Mutations in a minibinder against an Arthrobacter DUF861 domain-containing protein

Target, the DUF861 domain-containing protein from Arthrobacter: MSAVESAGVDSRTNLTAGRGRDIAAVQLDHHPVAPAQNGGGAPTTGVQPLGWLADTELGVWELSAGTMYDVEVDEVFVVTAGRGLLIIEALPELPEQRTELYPGVVVRLSEGMRTTWIITEALRKFYVLPRAPRVTTENPGVES

Starting minibinder: VSDEEYRALERMLEILQEERFELGYNNPGYPADNEVEIGGEYFTNRELKHMIRAVQVRLSQARRERQ

Folding the sequences together gives this model.
């Protein structure tokens, strides 16, 4: 009996019900952040979506050592490798927050948070975020 | 993939990253529905992030094809 269907790189990276994946083994090719996002060290990122669970996308993301500025979306992540510091800029209702990042740390990000990622060892995270909507312009109906 | 296609993907990634960052960073306070106009179409921060991820995945594939 076949252990794994081998349909291609993208198919093999999606999570299939009943099969585990080693997050550390997910291959990520990196690309530079935008120049305005580079706070030092010319960091790069890589990403591999791993499929969906209901209305959420799951995946792996990595940021090389250096400093990156970003603006976030709603997301939860767990750090699976690496080390750094996440600074979330103060908002009128929320003081500045600083969170040390290392394997096992879980963070929730909200839409519009302005962040600074100060990374000392390339940081890998498993993320969960809202799926890109299939736009229904008339009435956002609920669908499974 | 041709050199022209690869360069176009790189430029697309750069443009999307710049537009997404400027949208969020230069417009604090930040309803989820804030949008930037690109080519007559409007995109939110979340939509741009999804687009960027798709382009990054395609660039990774294209890089391997050029090996």
């Amino acid at each position: 009996m076949s252990a794994v269907e081998s349909a291609g790189v993208d198919s093999r990276t999606n999570l299939t019900a009943g099969r585990g994946r080693d997050i550390a083994a997910v291959q990520l090719d990196h690309h530079p952040v935008a120049p305005a996002q580079n706070g030092g060290g010319a960091p790069t990122t890589g990403v591999q979506p791993l499929g969906w669970l209901a209305d959420t996308e799951l995946g792996v993301w990595e940021l090389s050592a250096g400093t990156m500025y970003d603006v976030e979306v709603d997301e939860v992540f767990v750090v699976t490798a690496g080390r750094g510091l996440l600074i979330i800029e103060a908002l009128p209702e929320l003081p500045e927050q600083r969170t040390e990042l290392y394997p096992g740390v879980v963070v929730r990000l909200s839409e519009g948070m302005r962040t600074t990622w100060i990374i000392t060892e390339a940081l890998r995270k498993f993320y969960v975020l809202p799926r890109a909507p299939r736009v229904t312009t008339e009435n956002p109906g609920v669908e499974s | 993939v041709s050199d022209e296609e690869y360069r176009a993907l790189e430029r697309m990634l750069e443009i999307l990253q710049e537009e997404r960052f400027e949208l969020g960073y230069n417009n604090p306070g930040y309803p989820a529905d804030n949008e930037v106009e690109i080519g007559g179409e409007y995109f939110t921060n979340r939509e741009l992030k999804h687009m960027i991820r798709a382009v990054q995945v395609r660039l990774s594939q294209a890089r391997r094809e050029r090996q």

All structures and effects on binding described here come from modeling, and none has been tested by experiment.

The starting minibinder is the baseline, and its V57, in the second helix, rests against target P49. What does V57G do?

Prediction: The design ranks lower, and the model cannot place it on the target with confidence. Glycine has no side chain to cover the proline ring and tends to destabilize helices, so the mutation may cost both a nonpolar contact and some rigidity.

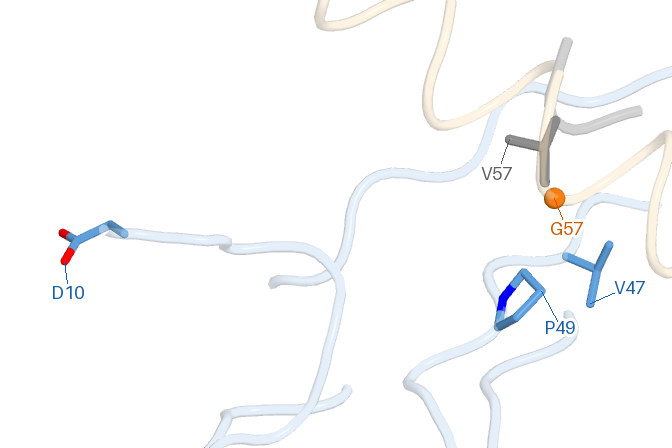
V57G is shown near target D10, V47 and P49, with the old side chain in gray, the new one in orange and target residues in blue. These views use one predicted model apiece and draw its polar contacts as dashes; the text goes by what most predictions agree on, which may be fewer bonds.

Binder S60, a turn further along that helix, sits against target D29. How does S60E fare?

Prediction: It ranks far lower than the baseline, again without a reliable binding position. Glutamate is longer than serine and brings a negative charge toward an aspartate, so crowding and repulsion are both plausible causes.

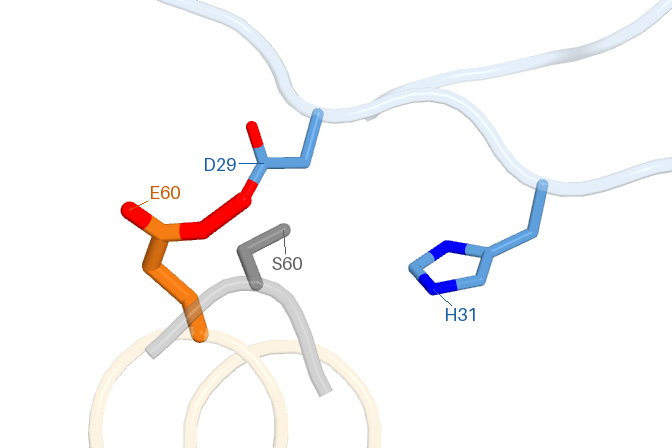
S60E is shown with target D29 and H31.

Binder G24, in the first helix, only grazes target V71 and R114, while V57 lies on target P49. What happens when G24T and V57G are made together?

Prediction: The pair is predicted to bind more weakly. T24 packs against target V71, G57 makes only glancing contact, and the binder shifts. Binder Y25 and Y30 gain contacts, while Q17 and F21 lose some. Since V57G also ranks lower alone, G24T cannot be singled out for blame, but it does not rescue the design.

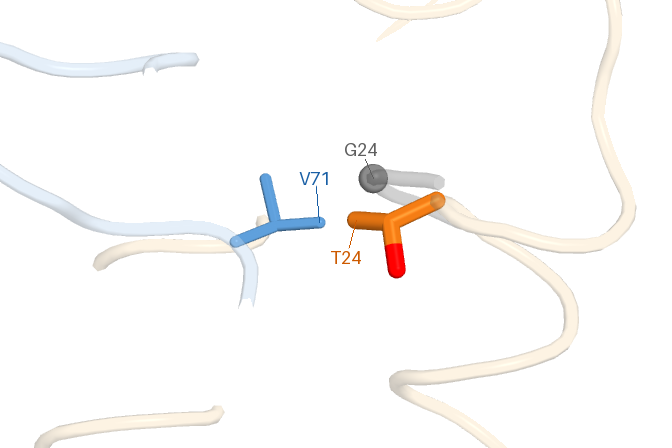
G24T is shown with target V71.

Binder Q61, late in the second helix, just brushes target D10. Does Q61H matter?

Prediction: The ranking is essentially unchanged, and the baseline stays. H61 makes no lasting contact with the target. The glutamine probably contributes little to begin with.

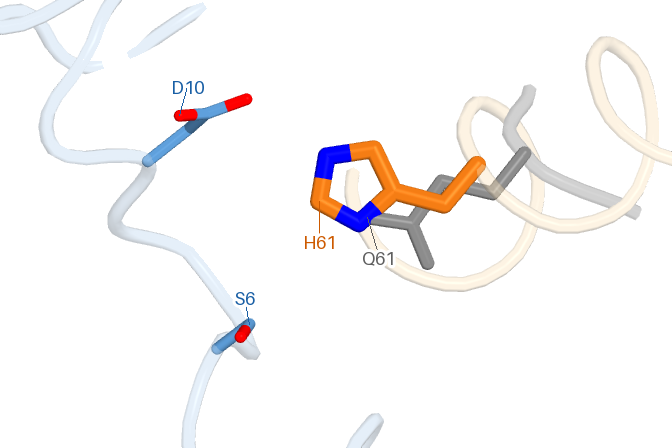
Q61H is shown with target S6 and D10.

In the binder's second helix, L59 leans on target H31. What is the effect of L59F?

Prediction: The design ranks about level with the baseline and is not kept. F59 packs against the same histidine. Either nonpolar side chain seems able to cover the ring, with no evident advantage for an aromatic one.

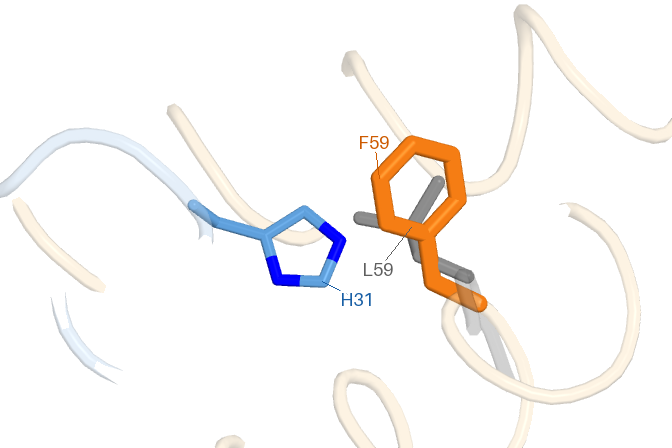
L59F is shown with target H31.

Near the end of that helix, binder R63 forms a hydrogen bond with target H31. What follows from R63N?

Prediction: The predicted effect is negligible, so R63 stays. The shorter asparagine loses the hydrogen bond and only skims target D29, while binder Y25 picks up contact with target Y69. The bond may be worth little, as is common for polar contacts exposed to water.

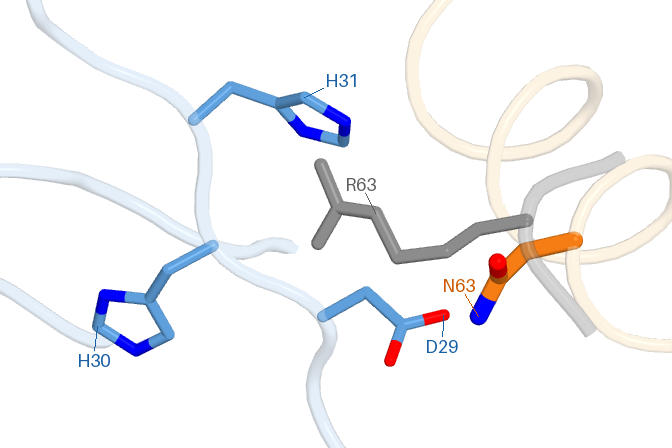
R63N is shown with target D29, H30 and H31.

Binder Y25, at the end of the first helix, lies against target R114. How does Y25K compare?

Prediction: It ranks much like the baseline and is not carried forward. K25 engages target R114 through a backbone hydrogen bond, which needs no particular side chain. That bond, or lysine's long carbon stem, may make up for the missing ring.

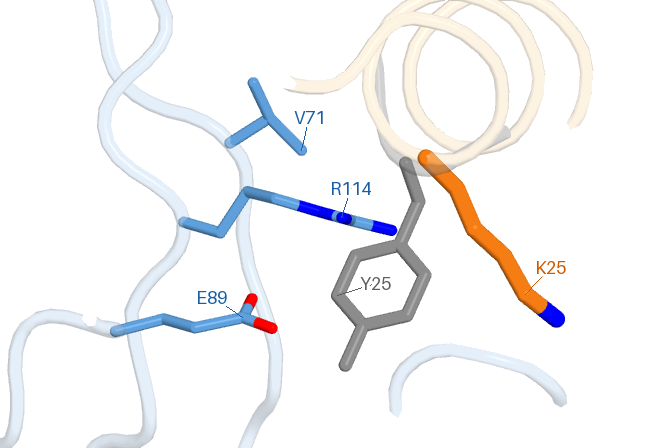
Y25K is shown with target V71, E89 and R114.

From the first helix, binder L13 also touches target H31. What does L13I change?

Prediction: The design is predicted to bind more weakly. I13 still reaches the histidine and binder Q56 now meets it too, but binder L59 loses it, and binder H50 loses its packing on target R131. Isoleucine branches closer to the backbone than leucine and may alter how the helices fit together, though the contacts do not settle the cause.

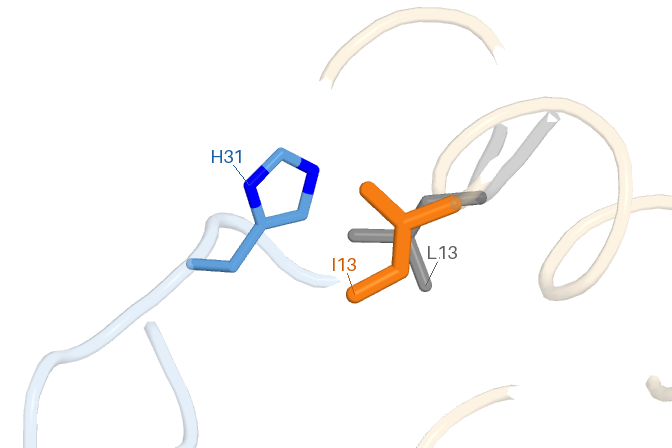
L13I is shown with target H31.

Binder F21, in the first helix, spreads across target A36, Q37, Y69, D70 and V71. What comes of F21L?

Prediction: The ranking hardly moves, and the baseline stands. L21 keeps target A36, Q37 and D70 as the binder shifts. Binder E14 and Q17 settle against target P35 and A34, while binder L13 leaves target H31 and binder Q17 loses its hydrogen bond to the target P32 backbone. Despite its broad footprint, the phenyl ring appears replaceable.

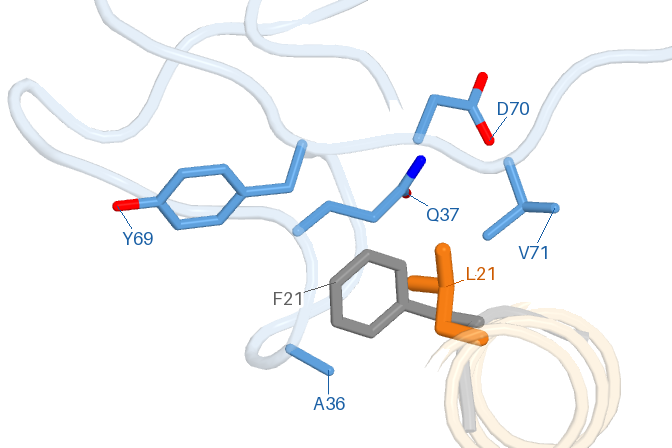
F21L is shown with target A36, Q37, Y69, D70 and V71.

Binder S60 borders target D29. What is the result of S60R?

Prediction: The predicted effect is negative. R60 forms a hydrogen bond with target Q48 and makes no salt bridge to D29. Long side chains of both charges rank lower here, which suggests that the site favors a small residue, with repulsion perhaps adding to glutamate's larger penalty.

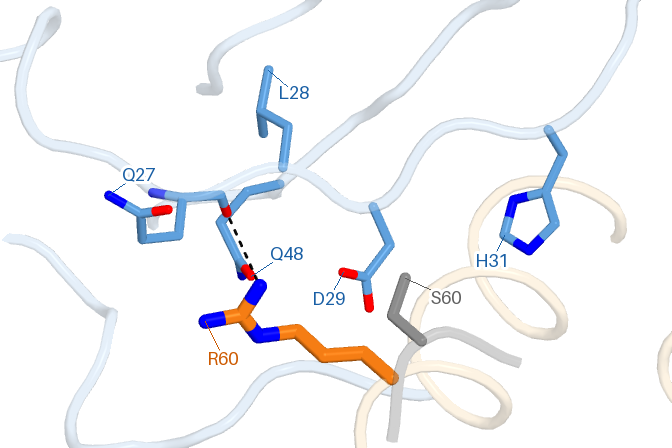
S60R is shown with target Q27, L28, D29, H31 and Q48.

Binder V57 covers target P49. How does V57E turn out?

Prediction: This design ranks lower. Binder E57 no longer packs on the proline and only grazes target Q48. Further along the interface, binder N45, K49 and H50 lose polar contacts with target E111, E72 and P130, respectively. Neither glycine nor glutamate supplies valine's compact nonpolar surface, which probably helps seat the helix.

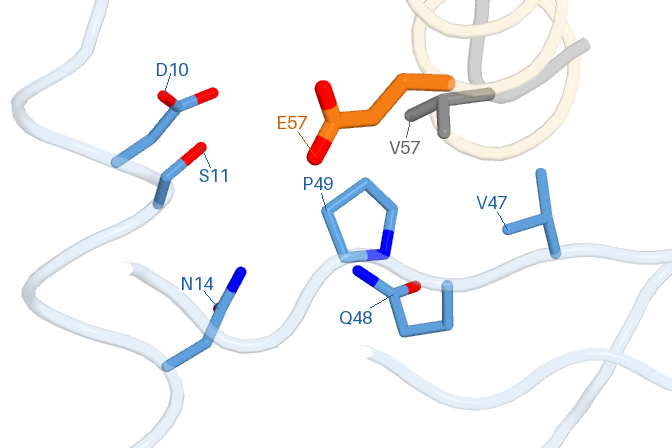
V57E is shown with target residues including V47, Q48 and P49.

Binder N27 lies in the loop after the first helix and has no persistent contact with the target. What does N27M do?

Prediction: The design ranks higher and becomes the baseline. M27 has no lasting target contact either, but its neighbors rearrange. Binder R20 packs on target V71, the binder G24 backbone forms a hydrogen bond with target R114, and binder Y25 forms one with the target D70 backbone. Binder Q17 loses its bond to target P32, and binder F21 leaves target Y69 and D70. The benefit is probably indirect, arising from how the loop positions the end of the helix.

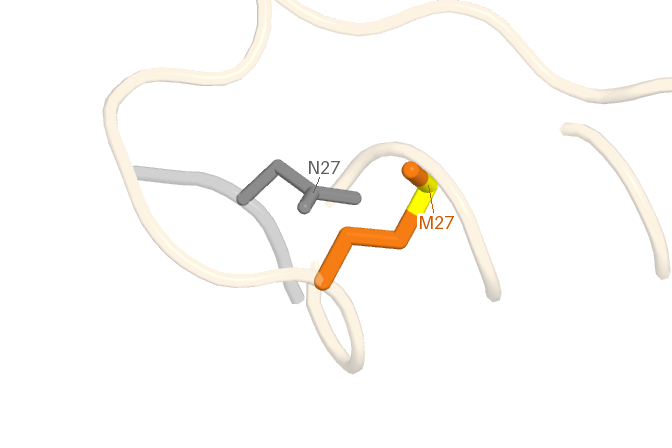
N27M is shown, with no target residue close enough to be drawn.

In this baseline, binder Q61 makes no regular contact with the target. Does Q61E make a difference?

Prediction: Predicted binding stays about the same, and the mutation is left out. E61 also remains clear of the target. Glutamine, histidine and glutamate all behave alike here, as expected of a position outside the interface.

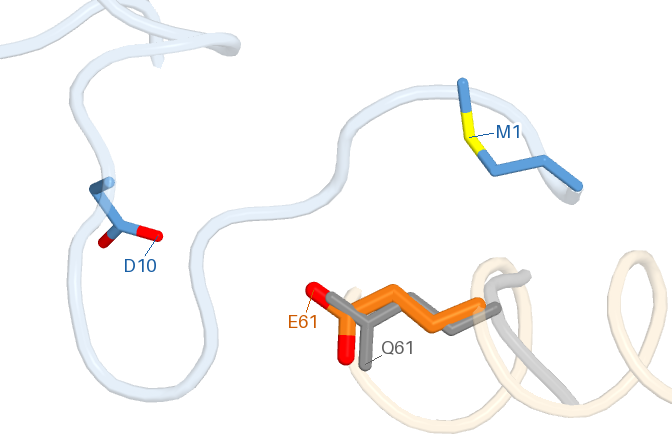
Q61E is shown with target M1 and D10.

Binder F21 now rests on target A36 and Q37, and binder A54, in the second helix, has no stable target contact. How do F21A and A54L fare together?

Prediction: The pair is predicted to bind more tightly, and both mutations join N27M in the baseline. A21 only brushes target A36, and L54 stays off the target. Binder Y25 gains packing on target V71, binder K49 bonds to the V71 backbone, and binder Q56 meets target H31, while binder R20, Y25 and P31 each give up some packing. Removing the ring may let the binder settle differently, or leucine may stabilize its fold. Neither mutation is tried alone, so the credit cannot be divided.

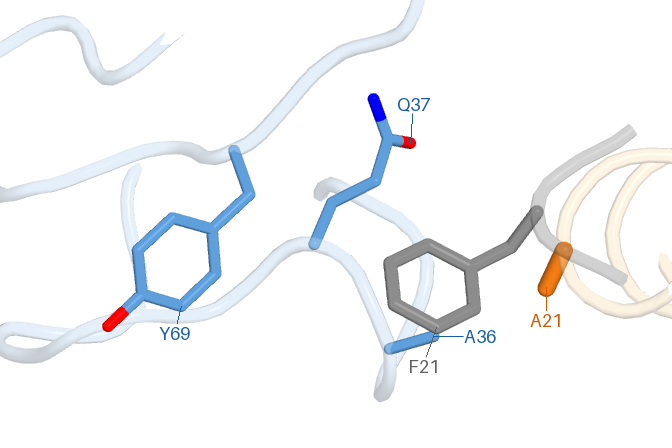
F21A is shown with target A36, Q37 and Y69.

In the second helix, binder K49 forms salt bridges with target D70 and E72, bonds to the target V71 backbone and packs on target V73. What happens with K49F?

Prediction: The predicted effect is negative, and the baseline keeps its lysine. F49 packs on target V73 and L129 but can make neither the salt bridges nor the hydrogen bond. Binder Y25 gains contacts, while binder R46 and Q56 lose theirs with target V73 and H31. Nonpolar packing seems a poor exchange for a positive charge beside these acidic residues.

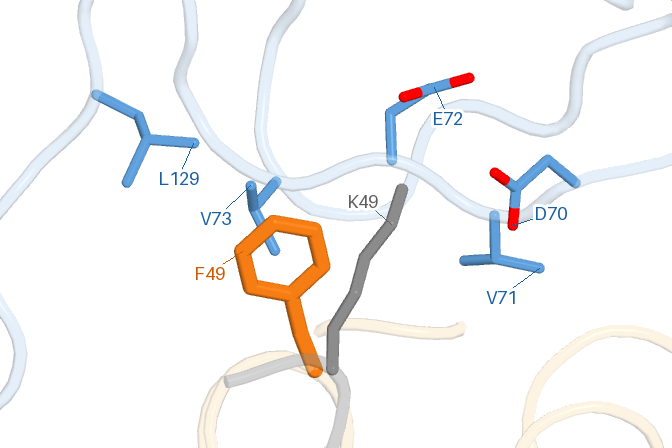
K49F is shown with target D70, V71, E72, V73 and L129.

Binder Y25 now packs on target V71 and R114 and forms a hydrogen bond with the target D70 backbone. What is the effect of Y25A?

Prediction: The design ranks lower and is set aside. A25 has no lasting target contact, and binder Y30 loses its hold on target L91, E111 and G112, although the binder M27 backbone gains a bond to target R114. Since lysine is tolerated in the starting design, the need may be for a side chain long enough to reach the target and support the loop. Tyrosine may also matter more in this baseline, where it does more.

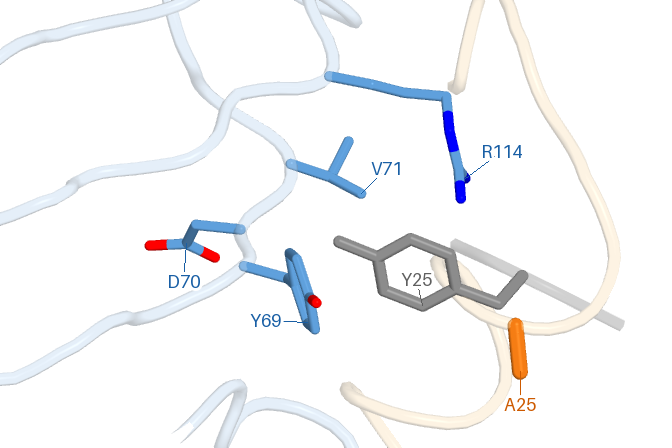
Y25A is shown with target Y69, D70, V71 and R114.

Binder M12, in the first helix, makes no sustained contact with the target. What does M12Y bring?

Prediction: It ranks higher and is kept. Y12 stays off the target too, but binder P31 regains packing on target G112, and the binder R46 backbone forms a hydrogen bond with target E111. The tyrosine may act through the binder's own packing, though the contacts do not show how.

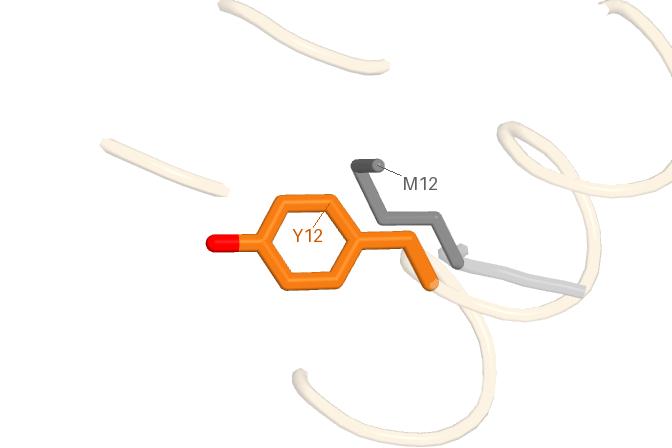
M12Y is shown, with no target residue near enough to be drawn.

The best design overall carries M12Y, F21A, N27M and A54L. It ranks far higher than the starting minibinder, and its interface is modeled with confidence.

Final minibinder: VSDEEYRALERYLEILQEERAELGYNMPGYPADNEVEIGGEYFTNRELKHMIRLVQVRLSQARRERQ

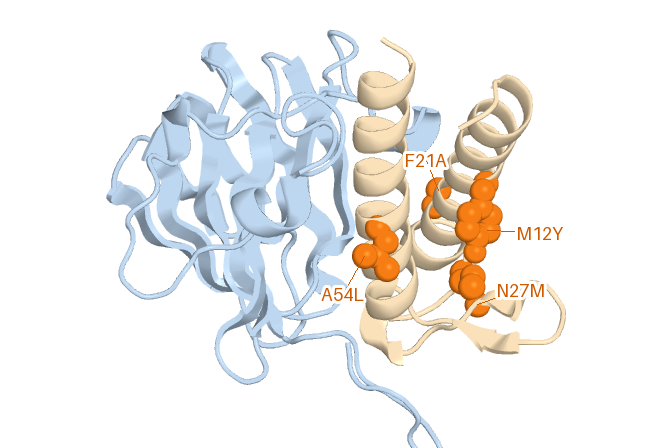
The final complex shows the target in pale blue and the binder in pale orange, with side chains that differ from the start as orange spheres.

What, then, does this target want from a binder? The predictions favor positive charge facing its acidic residues, most clearly binder K49 between target D70 and E72. Binder R20, R53 and R64 likewise pair with target D70, E57 and D29, though their importance is not tested by mutation. The predictions also favor a substantial side chain at binder position 25, where tyrosine lies on target V71 and R114. Beside it, binder Y30 and P31 pack around target G112, and binder N45 forms hydrogen bonds with target V71, E72 and E111.

Along the second helix, the models prefer a compact nonpolar residue at binder position 57 against target P49, a small one at 60 beside target D29, and leucine or phenylalanine at 59 against target H31. Binder positions 61 and 63 tolerate the changes tried, and 21 needs no aromatic ring. The changes to avoid are glycine or glutamate at 57, long charged side chains at 60, phenylalanine at 49, alanine at 25 and isoleucine at 13. None of the retained mutations puts a side chain firmly on the target, so the predictions favor preserving the main contacts while adjusting the binder residues that may position them.